The nanobody covered a patch of adenine phosphoribosyltransferase from Yersinia pseudotuberculosis serotype I where two helices ended in loops, close to the N-terminal segment. This surface offered a row of glutamates, several small or aliphatic side chains and exposed backbone.

Target sequence: MTVSASKTAQQLKYIKDSIKTIPDYPKAGILFRDVTSLLENPKAYSASIELLSEHYSESGVTKVVGTEARGFLFGAPVALALGVGFVPVRKPGKLPRETISESYELEYGTDTLEIHTDSIQPGDKVLVVDDLLATGGTIEATVKLIRRLGGEVVHAAFIINLPELGGEARLTQQGIHCYSLVSFDGH

Starting nanobody: QLQLVESGGGLVQAGGSMRLSCAASGTIDNYHFGWHRQAPGKQRELVAKILVILPIYDDSVKGRFTISRDNTKNTVYLQMNSLKVEDTAVYYCAAIRIGRPGEYYWGQGTQVTVSS

Predicted complex (target, then binder):
């Protein structure tokens, strides 16, 4: 089941145009792609959820996982539209029930993510949603958590892809099919 | 084994309105639904699809047709307004099981004929 190709192209352009670029933020030489301007625009926000949800409506997804905090803003509405449960992945100390954790490397250190052990069951087919695909480390850690709980994850979806940062290639090597609504090149 | 029965089709003048119903044999909470249509000599095409809370429309019917669902009555509806002769077709209800890719259920169809 597909929506008209010309309508989809118009929606994608509108979404991309709604994302403000803030030069030199948070530091010189960075082009920050600010999804909050998209979130403030009800037409762009609605179109984003519509396109993500339609793309996965026949994929057999049983759960949507979103990563803290901007992944919640897109993953939860997609889960609601698909009629499946939403599962948050958060930094340590934020989830109240029993968790497992995974760490991943940053440019200058490591970070850690947690998921409730009872939120994913064997047989679950999970869609991971985040706002931005950059290096892929956050998503890779999230995928590991889901797989440790016995979930199947082969799909990840994003508003923005930054292809020159290599996250899509990294995730593809791990059997993850990425779908991004828009892409930005760097400088 | 979800069974779907469409009703509400018939003859209507151009510019008129008609509401189609799709009655399901069981609870519909675990399904997405679509209305498709097939005109003589043409391929079956999607008209509208409804996820749990999200309707999606083909451009040819946007603004004229409204898909809705009532889970308490196990029924899906297609309200068709401002009908055109080119809307003439057999309309089919389809159900797609959430979490089960490729698990489609179809009704037998209801004829809609729009006369000028």

All structures and outcomes here were computed rather than measured, and real binding may differ. Residues are numbered sequentially along each chain, not by an antibody scheme. Each candidate carried mutations in the binder and was compared with the template, the best design up to that point.

## Candidate 1

Pro101Lys/Tyr104His altered CDR3, where Pro101 had rested on target Ser59 and Gly60, and Tyr104 had lain against target Glu58 and hydrogen-bonded to it. The modelled interaction got stronger, and this became the template. Lys101 touched only Ser59, while His104 kept just the hydrogen bond. Positive charge near Glu58 may have helped, but neither mutation was tried alone.

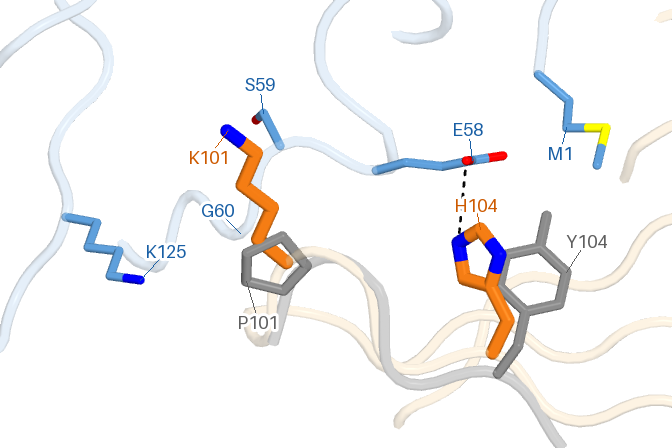
Pro101Lys/Tyr104His, with old side chains gray, new ones orange, and target residues including Glu58, Ser59 and Gly60 blue. The close-ups each come from a single predicted structure, whose polar contacts are dashed; the discussion ignores those that don't recur across predictions.

## Candidate 2

Pro55Ser/Ile56Leu/Ile96Leu changed residues facing the target's glutamates. In CDR2, Pro55 had grazed Glu50 and Ile56 had contacted Glu50 and Glu54; in CDR3, Ile96 had met Glu58. The result was a predicted gain, and all three were kept. Ser55 made no lasting contact, Leu56 retained Glu54, and Leu96 retained Glu58. Binder Ile53 gained target Ala81, while binder His32 stopped packing against target Ser57. These shifts did not clearly explain the gain.

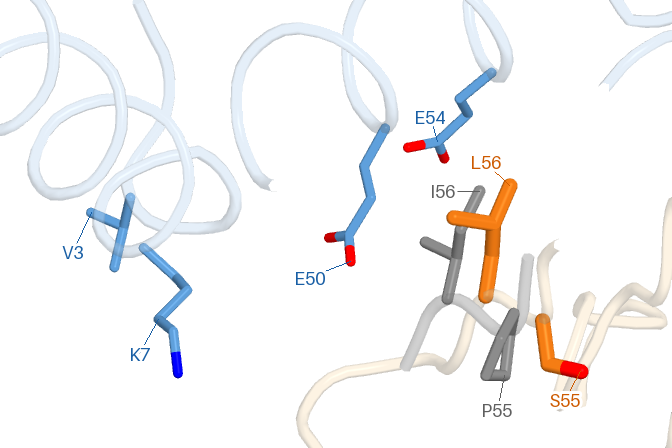
Pro55Ser/Ile56Leu near target Glu50 and Glu54.

## Candidate 3

Leu54Ile moved the branch point of a CDR2 side chain lying against target Glu50 and Ala81. Predicted binding was about the same, and the template stayed. Ile54 held both contacts, and binder Asp58 gained a hydrogen bond to target Ser4. The site apparently accepted either isomer.

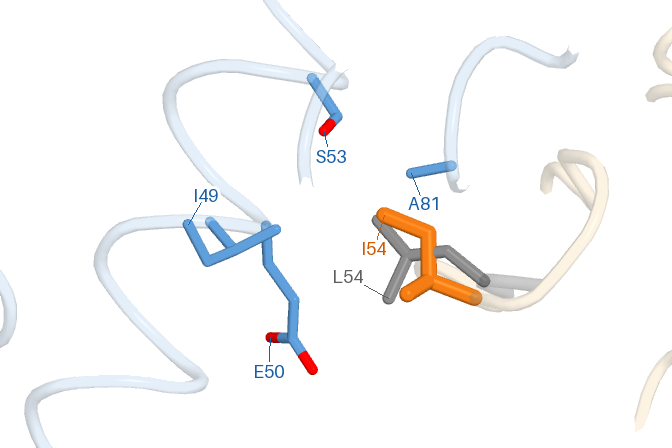
Leu54Ile beside target Glu50 and Ala81.

## Candidate 4

Leu51Phe/Leu56Tyr/Gly99Gln enlarged three residues. In CDR2, Leu51 had sat on target Ser53 and Ser57, and Leu56 on target Glu54; in CDR3, Gly99 had skimmed target Gly60 to Thr62. This was a far poorer predicted binder and was dropped.

The pose shifted. Phe51 met target Ser53 and Ala81, Tyr56 hydrogen-bonded to the target backbone at Ser46 and Glu50, and Gln99 did so at Ser57, Gly60 and Val61. Binder His32 traded target Leu82 for Ala81, and binder Lys49 gave up target Ser57 while gaining a salt bridge to Glu50. The added bulk probably displaced the binder from a better fit, though no single mutation could be blamed.

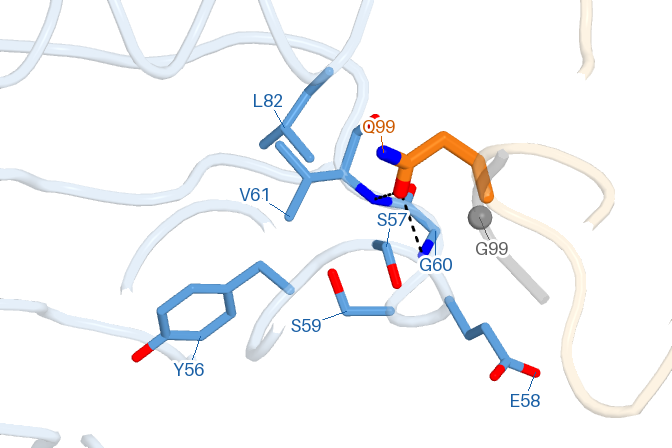
Gly99Gln near target Ser57, Gly60 and Val61, with the old binder laid onto the new pose.

## Candidate 5

Leu56Phe put a ring in place of the CDR2 leucine touching target Glu54. A slight predicted gain made this the template. Phe56 spanned target Glu50 and Glu54, its broad face plausibly covering more of their nonpolar stems. Elsewhere, binder Asp59 reached target Ser4, and binder Val52 left target Gly83.

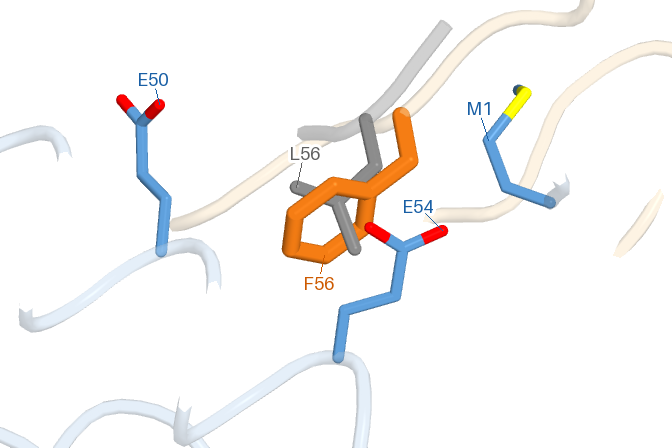
Leu56Phe beside target Glu50 and Glu54.

## Candidate 6

Val52Thr/Phe56Leu modified CDR2, where Val52 had touched target Ala81 and shared a backbone hydrogen bond with it, and Phe56 had covered target Glu50 and Glu54. The modelled interaction hardly changed, so neither was kept. Thr52 preserved the backbone bond, added bonds to the target backbone at Leu80 and Ala81, and touched Gly83. Leu56 met target Met1 and Glu54. Small opposing effects may have cancelled.

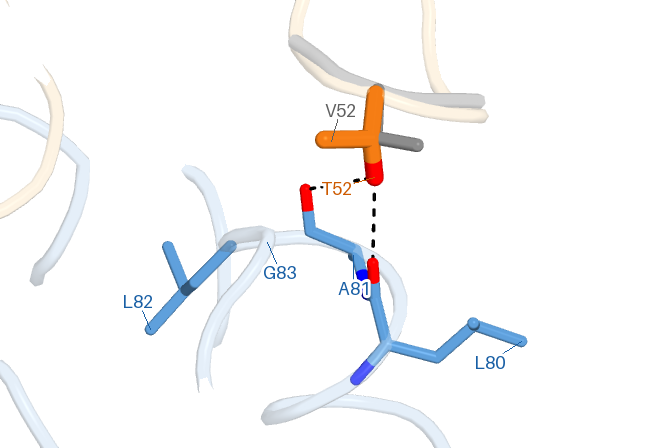
Val52Thr near target Leu80, Ala81 and Gly83.

## Candidate 7

Ile98Trp/Lys101Met replaced CDR3 residues that had leaned on target Gly83 and Ser59, respectively. The predicted loss was large, and the pair was discarded. The binder could not be placed reliably, leaving its new contacts unknown. Tryptophan may have been too bulky against the target backbone, but its effect was not isolated.

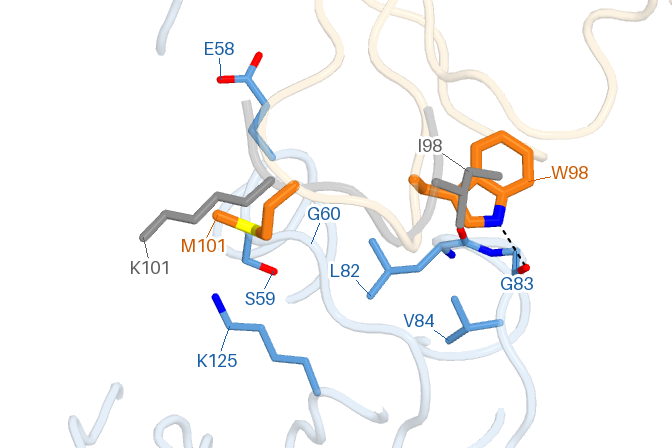
Ile98Trp/Lys101Met with target Ser59 and Gly83.

## Candidate 8

Tyr57Val shrank a CDR2 residue that had no persistent contact with the target. The change was expected to hurt and was not retained. Val57 also stayed clear of the target, while small contacts shifted elsewhere, including the loss of binder Asp59 against target Ser4. The contacts gave no clear explanation; the tyrosine may have supported the shape of CDR2.

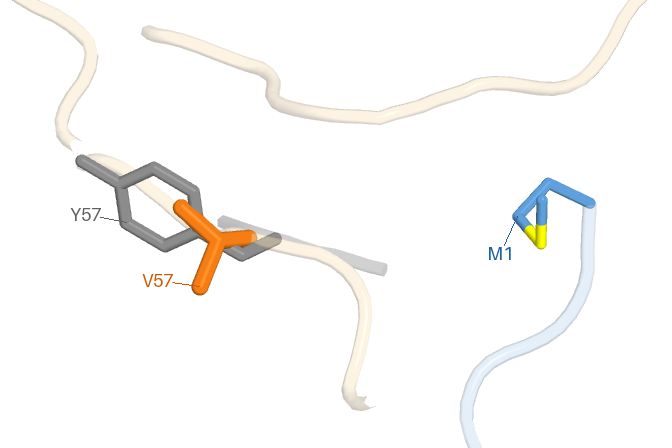
Tyr57Val with target Met1.

## Candidate 9

Leu51Val shortened the CDR2 side chain seated on target Ser53 and Ser57. The modelled interaction got much weaker, and the template stood. Val51 touched target Leu82 instead. Binder His32 lost its hold on Leu82, and binder Val52 lost its backbone bond to target Ala81, although CDR2 gained contacts with target Val3 and Gly83. Leucine's reach probably set the spacing that allowed the neighbouring hydrogen bonds to form.

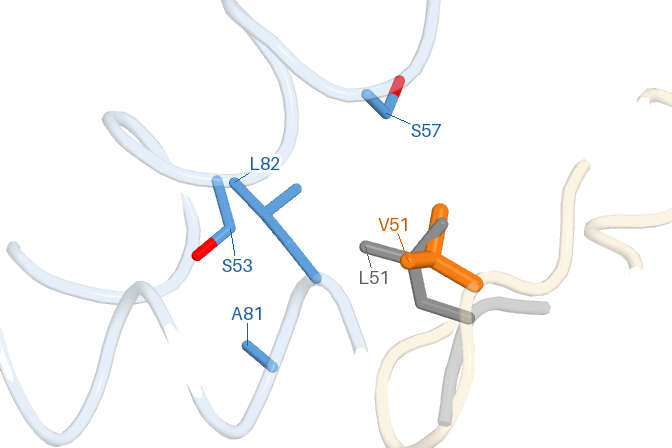
Leu51Val among target Ser53, Ser57, Ala81 and Leu82.

## Candidate 10

Asp58Ile/Lys101Tyr removed two binder charges: Asp58 in CDR2 had brushed target Thr2, and Lys101 had contacted target Ser59. The prediction was essentially level, and the template was unchanged. Ile58 found no steady partner, while Tyr101 kept Ser59. This suggested that a positive charge at binder position 101 was not essential.

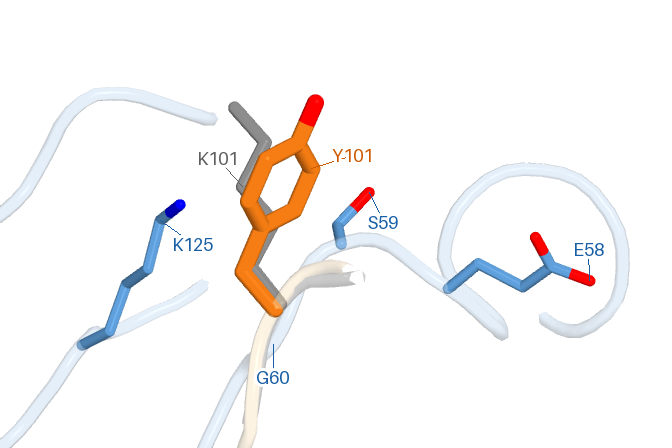
Lys101Tyr near target Glu58, Ser59 and Gly60.

## Candidate 11

Asn30Arg lengthened a CDR1 residue that had made no stable contact with the target. It gave a slightly better predicted binder, which became the template. Arg30 hydrogen-bonded to the backbone of target Gly83, presumably reaching a carbonyl too distant for asparagine.

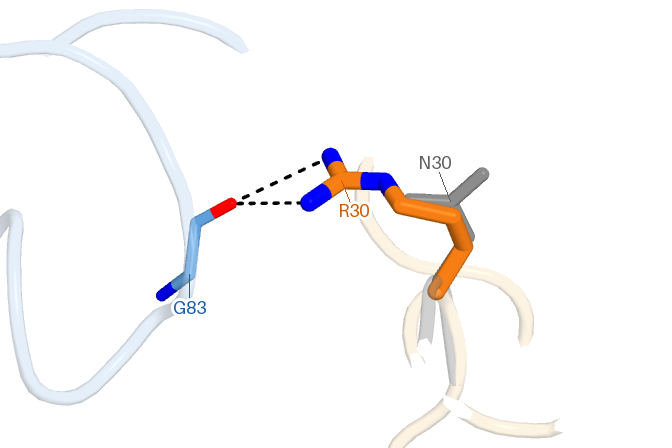
Asn30Arg beside target Gly83.

## Candidate 12

Val52Thr/Leu96Val/Arg100Lys spanned CDR2 and CDR3. Val52 had engaged target Ala81, Leu96 had lain against target Glu58, and Arg100 had only grazed target Gly60. There was no clear predicted gain or loss, and none was adopted. Thr52 again added bonds to the target backbone at Leu80 and Ala81, while Val96 and Lys100 matched the old contacts. Binder Ile53 lost target Ala81 and binder Asp59 lost a hydrogen bond to target Ser4, perhaps offsetting any benefit.

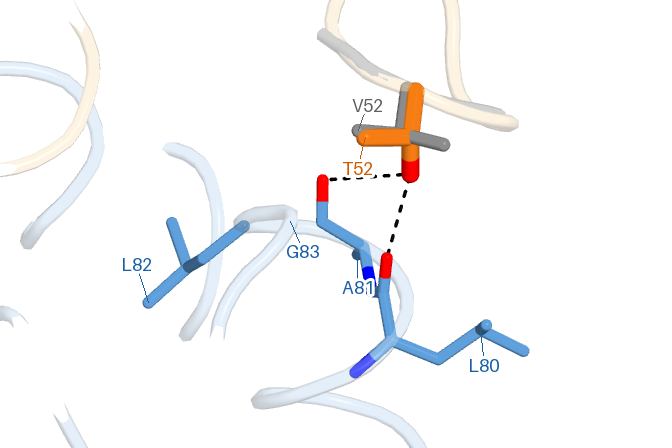
Val52Thr beside target Leu80 and Ala81.

## Candidate 13

His32Ile/Leu96Thr switched polarity at two sites. His32 in CDR1 had hydrogen-bonded to the backbone of target Ser57 and Leu82 and nestled against the latter; Leu96 had touched target Glu58. A predicted loss followed, and the pair was set aside. Ile32 contacted target Ser57 and Glu58, and Thr96 added a hydrogen bond to Glu58. Since an isoleucine side chain cannot hydrogen-bond, loss of the histidine's bridge was the likelier cause, though neither mutation was tested alone.

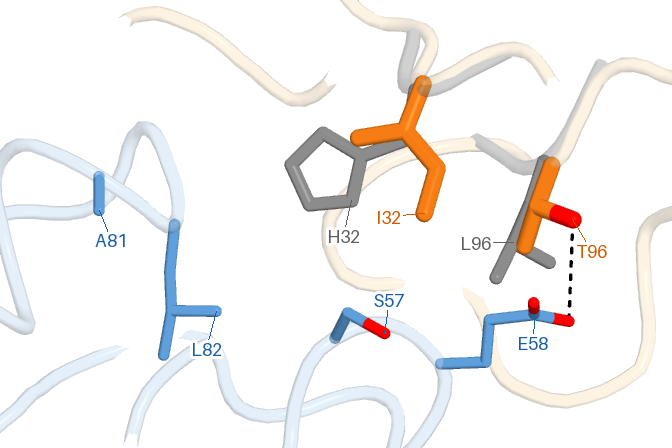
His32Ile/Leu96Thr with target Ser57, Glu58 and Leu82.

## Candidate 14

Val52Thr alone exchanged a methyl for a hydroxyl on the residue adjoining target Ala81. Modelled binding held steady, so valine remained. Thr52 made its extra bonds to target Leu80 and Ala81, and binder Gly102 gained a backbone bond to target Glu58, but binder Ile53 again lost Ala81. The hydroxyl's bonds may only have repaid the cost of taking it out of water.

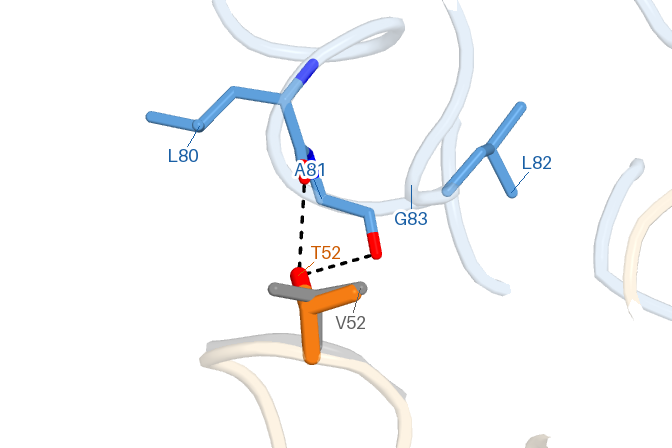
Val52Thr alongside target Leu80 to Gly83.

## Candidate 15

Asp29Glu/Val52Thr/Arg100Lys combined a CDR1 position lacking steady contact with the valine on target Ala81 and the arginine skimming target Gly60. It was a comparable predicted binder and did not replace the template. Glu29 stayed unengaged, Lys100 stayed marginal, and Thr52 repeated its bonds as binder Ile53 lost Ala81. The two charge-preserving swaps probably lay too far out to matter.

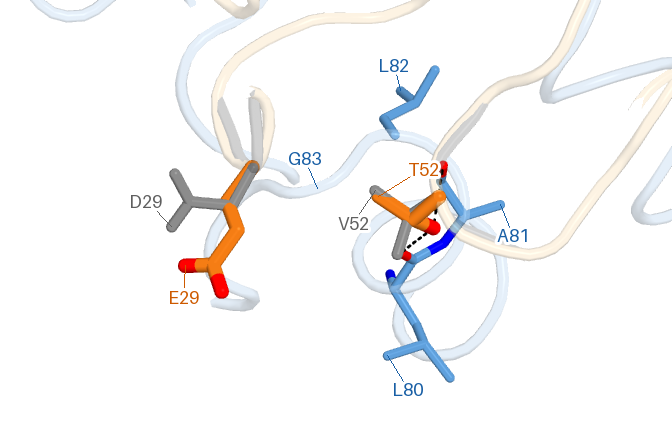
Asp29Glu/Val52Thr with target Leu80 to Gly83.

## Candidate 16

Arg100Lys by itself changed the CDR3 residue that just reached target Gly60. It was expected neither to help nor to hurt, and arginine stayed. Lys100 made the same faint contact, suggesting that the guanidinium group had no special role.

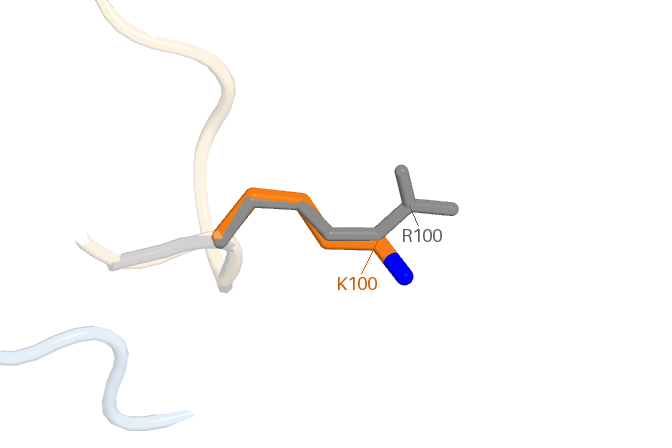
Arg100Lys, with no target residue close enough to be drawn.

## Candidate 17

Leu96Val trimmed the CDR3 side chain resting on target Glu58. The modelled interaction was about as strong as before, leaving the template in place. Val96 kept the contact, so a smaller aliphatic group seemed sufficient. In the framework, binder Asp59 moved its hydrogen bond to the backbone of target Ser4 and gained a salt bridge with target Lys7.

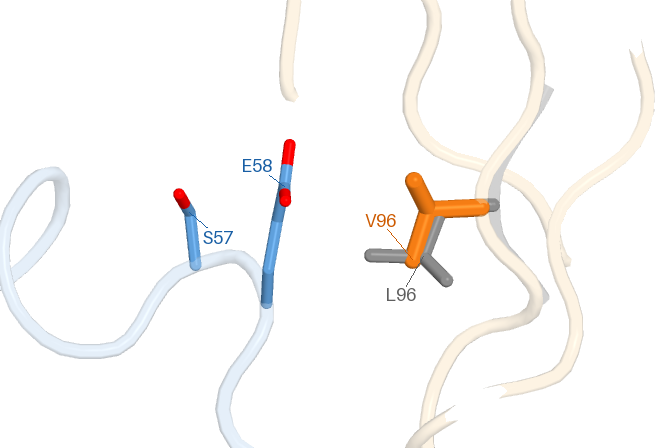
Leu96Val beside target Ser57 and Glu58.

## The final design

Candidate 11 was the best overall, a far better predicted binder than the start, with a confidently modelled interface. It carried Asn30Arg/Pro55Ser/Ile56Phe/Ile96Leu/Pro101Lys/Tyr104His.

Final sequence: QLQLVESGGGLVQAGGSMRLSCAASGTIDRYHFGWHRQAPGKQRELVAKILVILSFYDDSVKGRFTISRDNTKNTVYLQMNSLKVEDTAVYYCAALRIGRKGEHYWGQGTQVTVSS

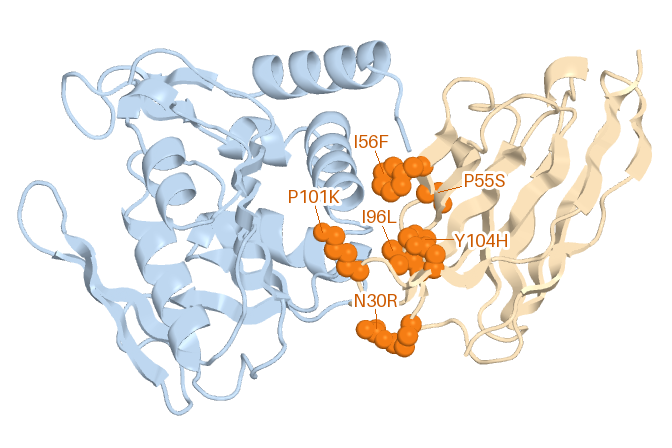
The final complex, with the target pale blue, the binder pale orange and side chains that differ from the start as orange spheres.

## What the target asks of a binder

The predictions favored a hydrophobic CDR2 laid against the target's helices, flanked by hydrogen bonds to exposed backbone. At the centre, binder Leu51 sat on target Ser53 and Ser57, binder His32 bridged the backbone of target Ser57 and Leu82, and binder residues 52 to 54 gathered around target Ala81. Binder Lys49, never varied, engaged target Ser57 and Glu58. Slight predicted gains came from phenylalanine at binder position 56, over the glutamates, and arginine at 30, reaching target Gly83.

Several binder positions were tolerant: valine or threonine served at 52, leucine or isoleucine at 54, leucine or valine at 96, and arginine or lysine at 100. The predictions disfavored valine at 51 or 57, along with the combinations that removed His32, enlarged 51, 56 and 99 together, or paired Trp98 with Met101. Extra hydrogen bonds did not reliably improve modelled binding; preserving the central fit appeared to matter more.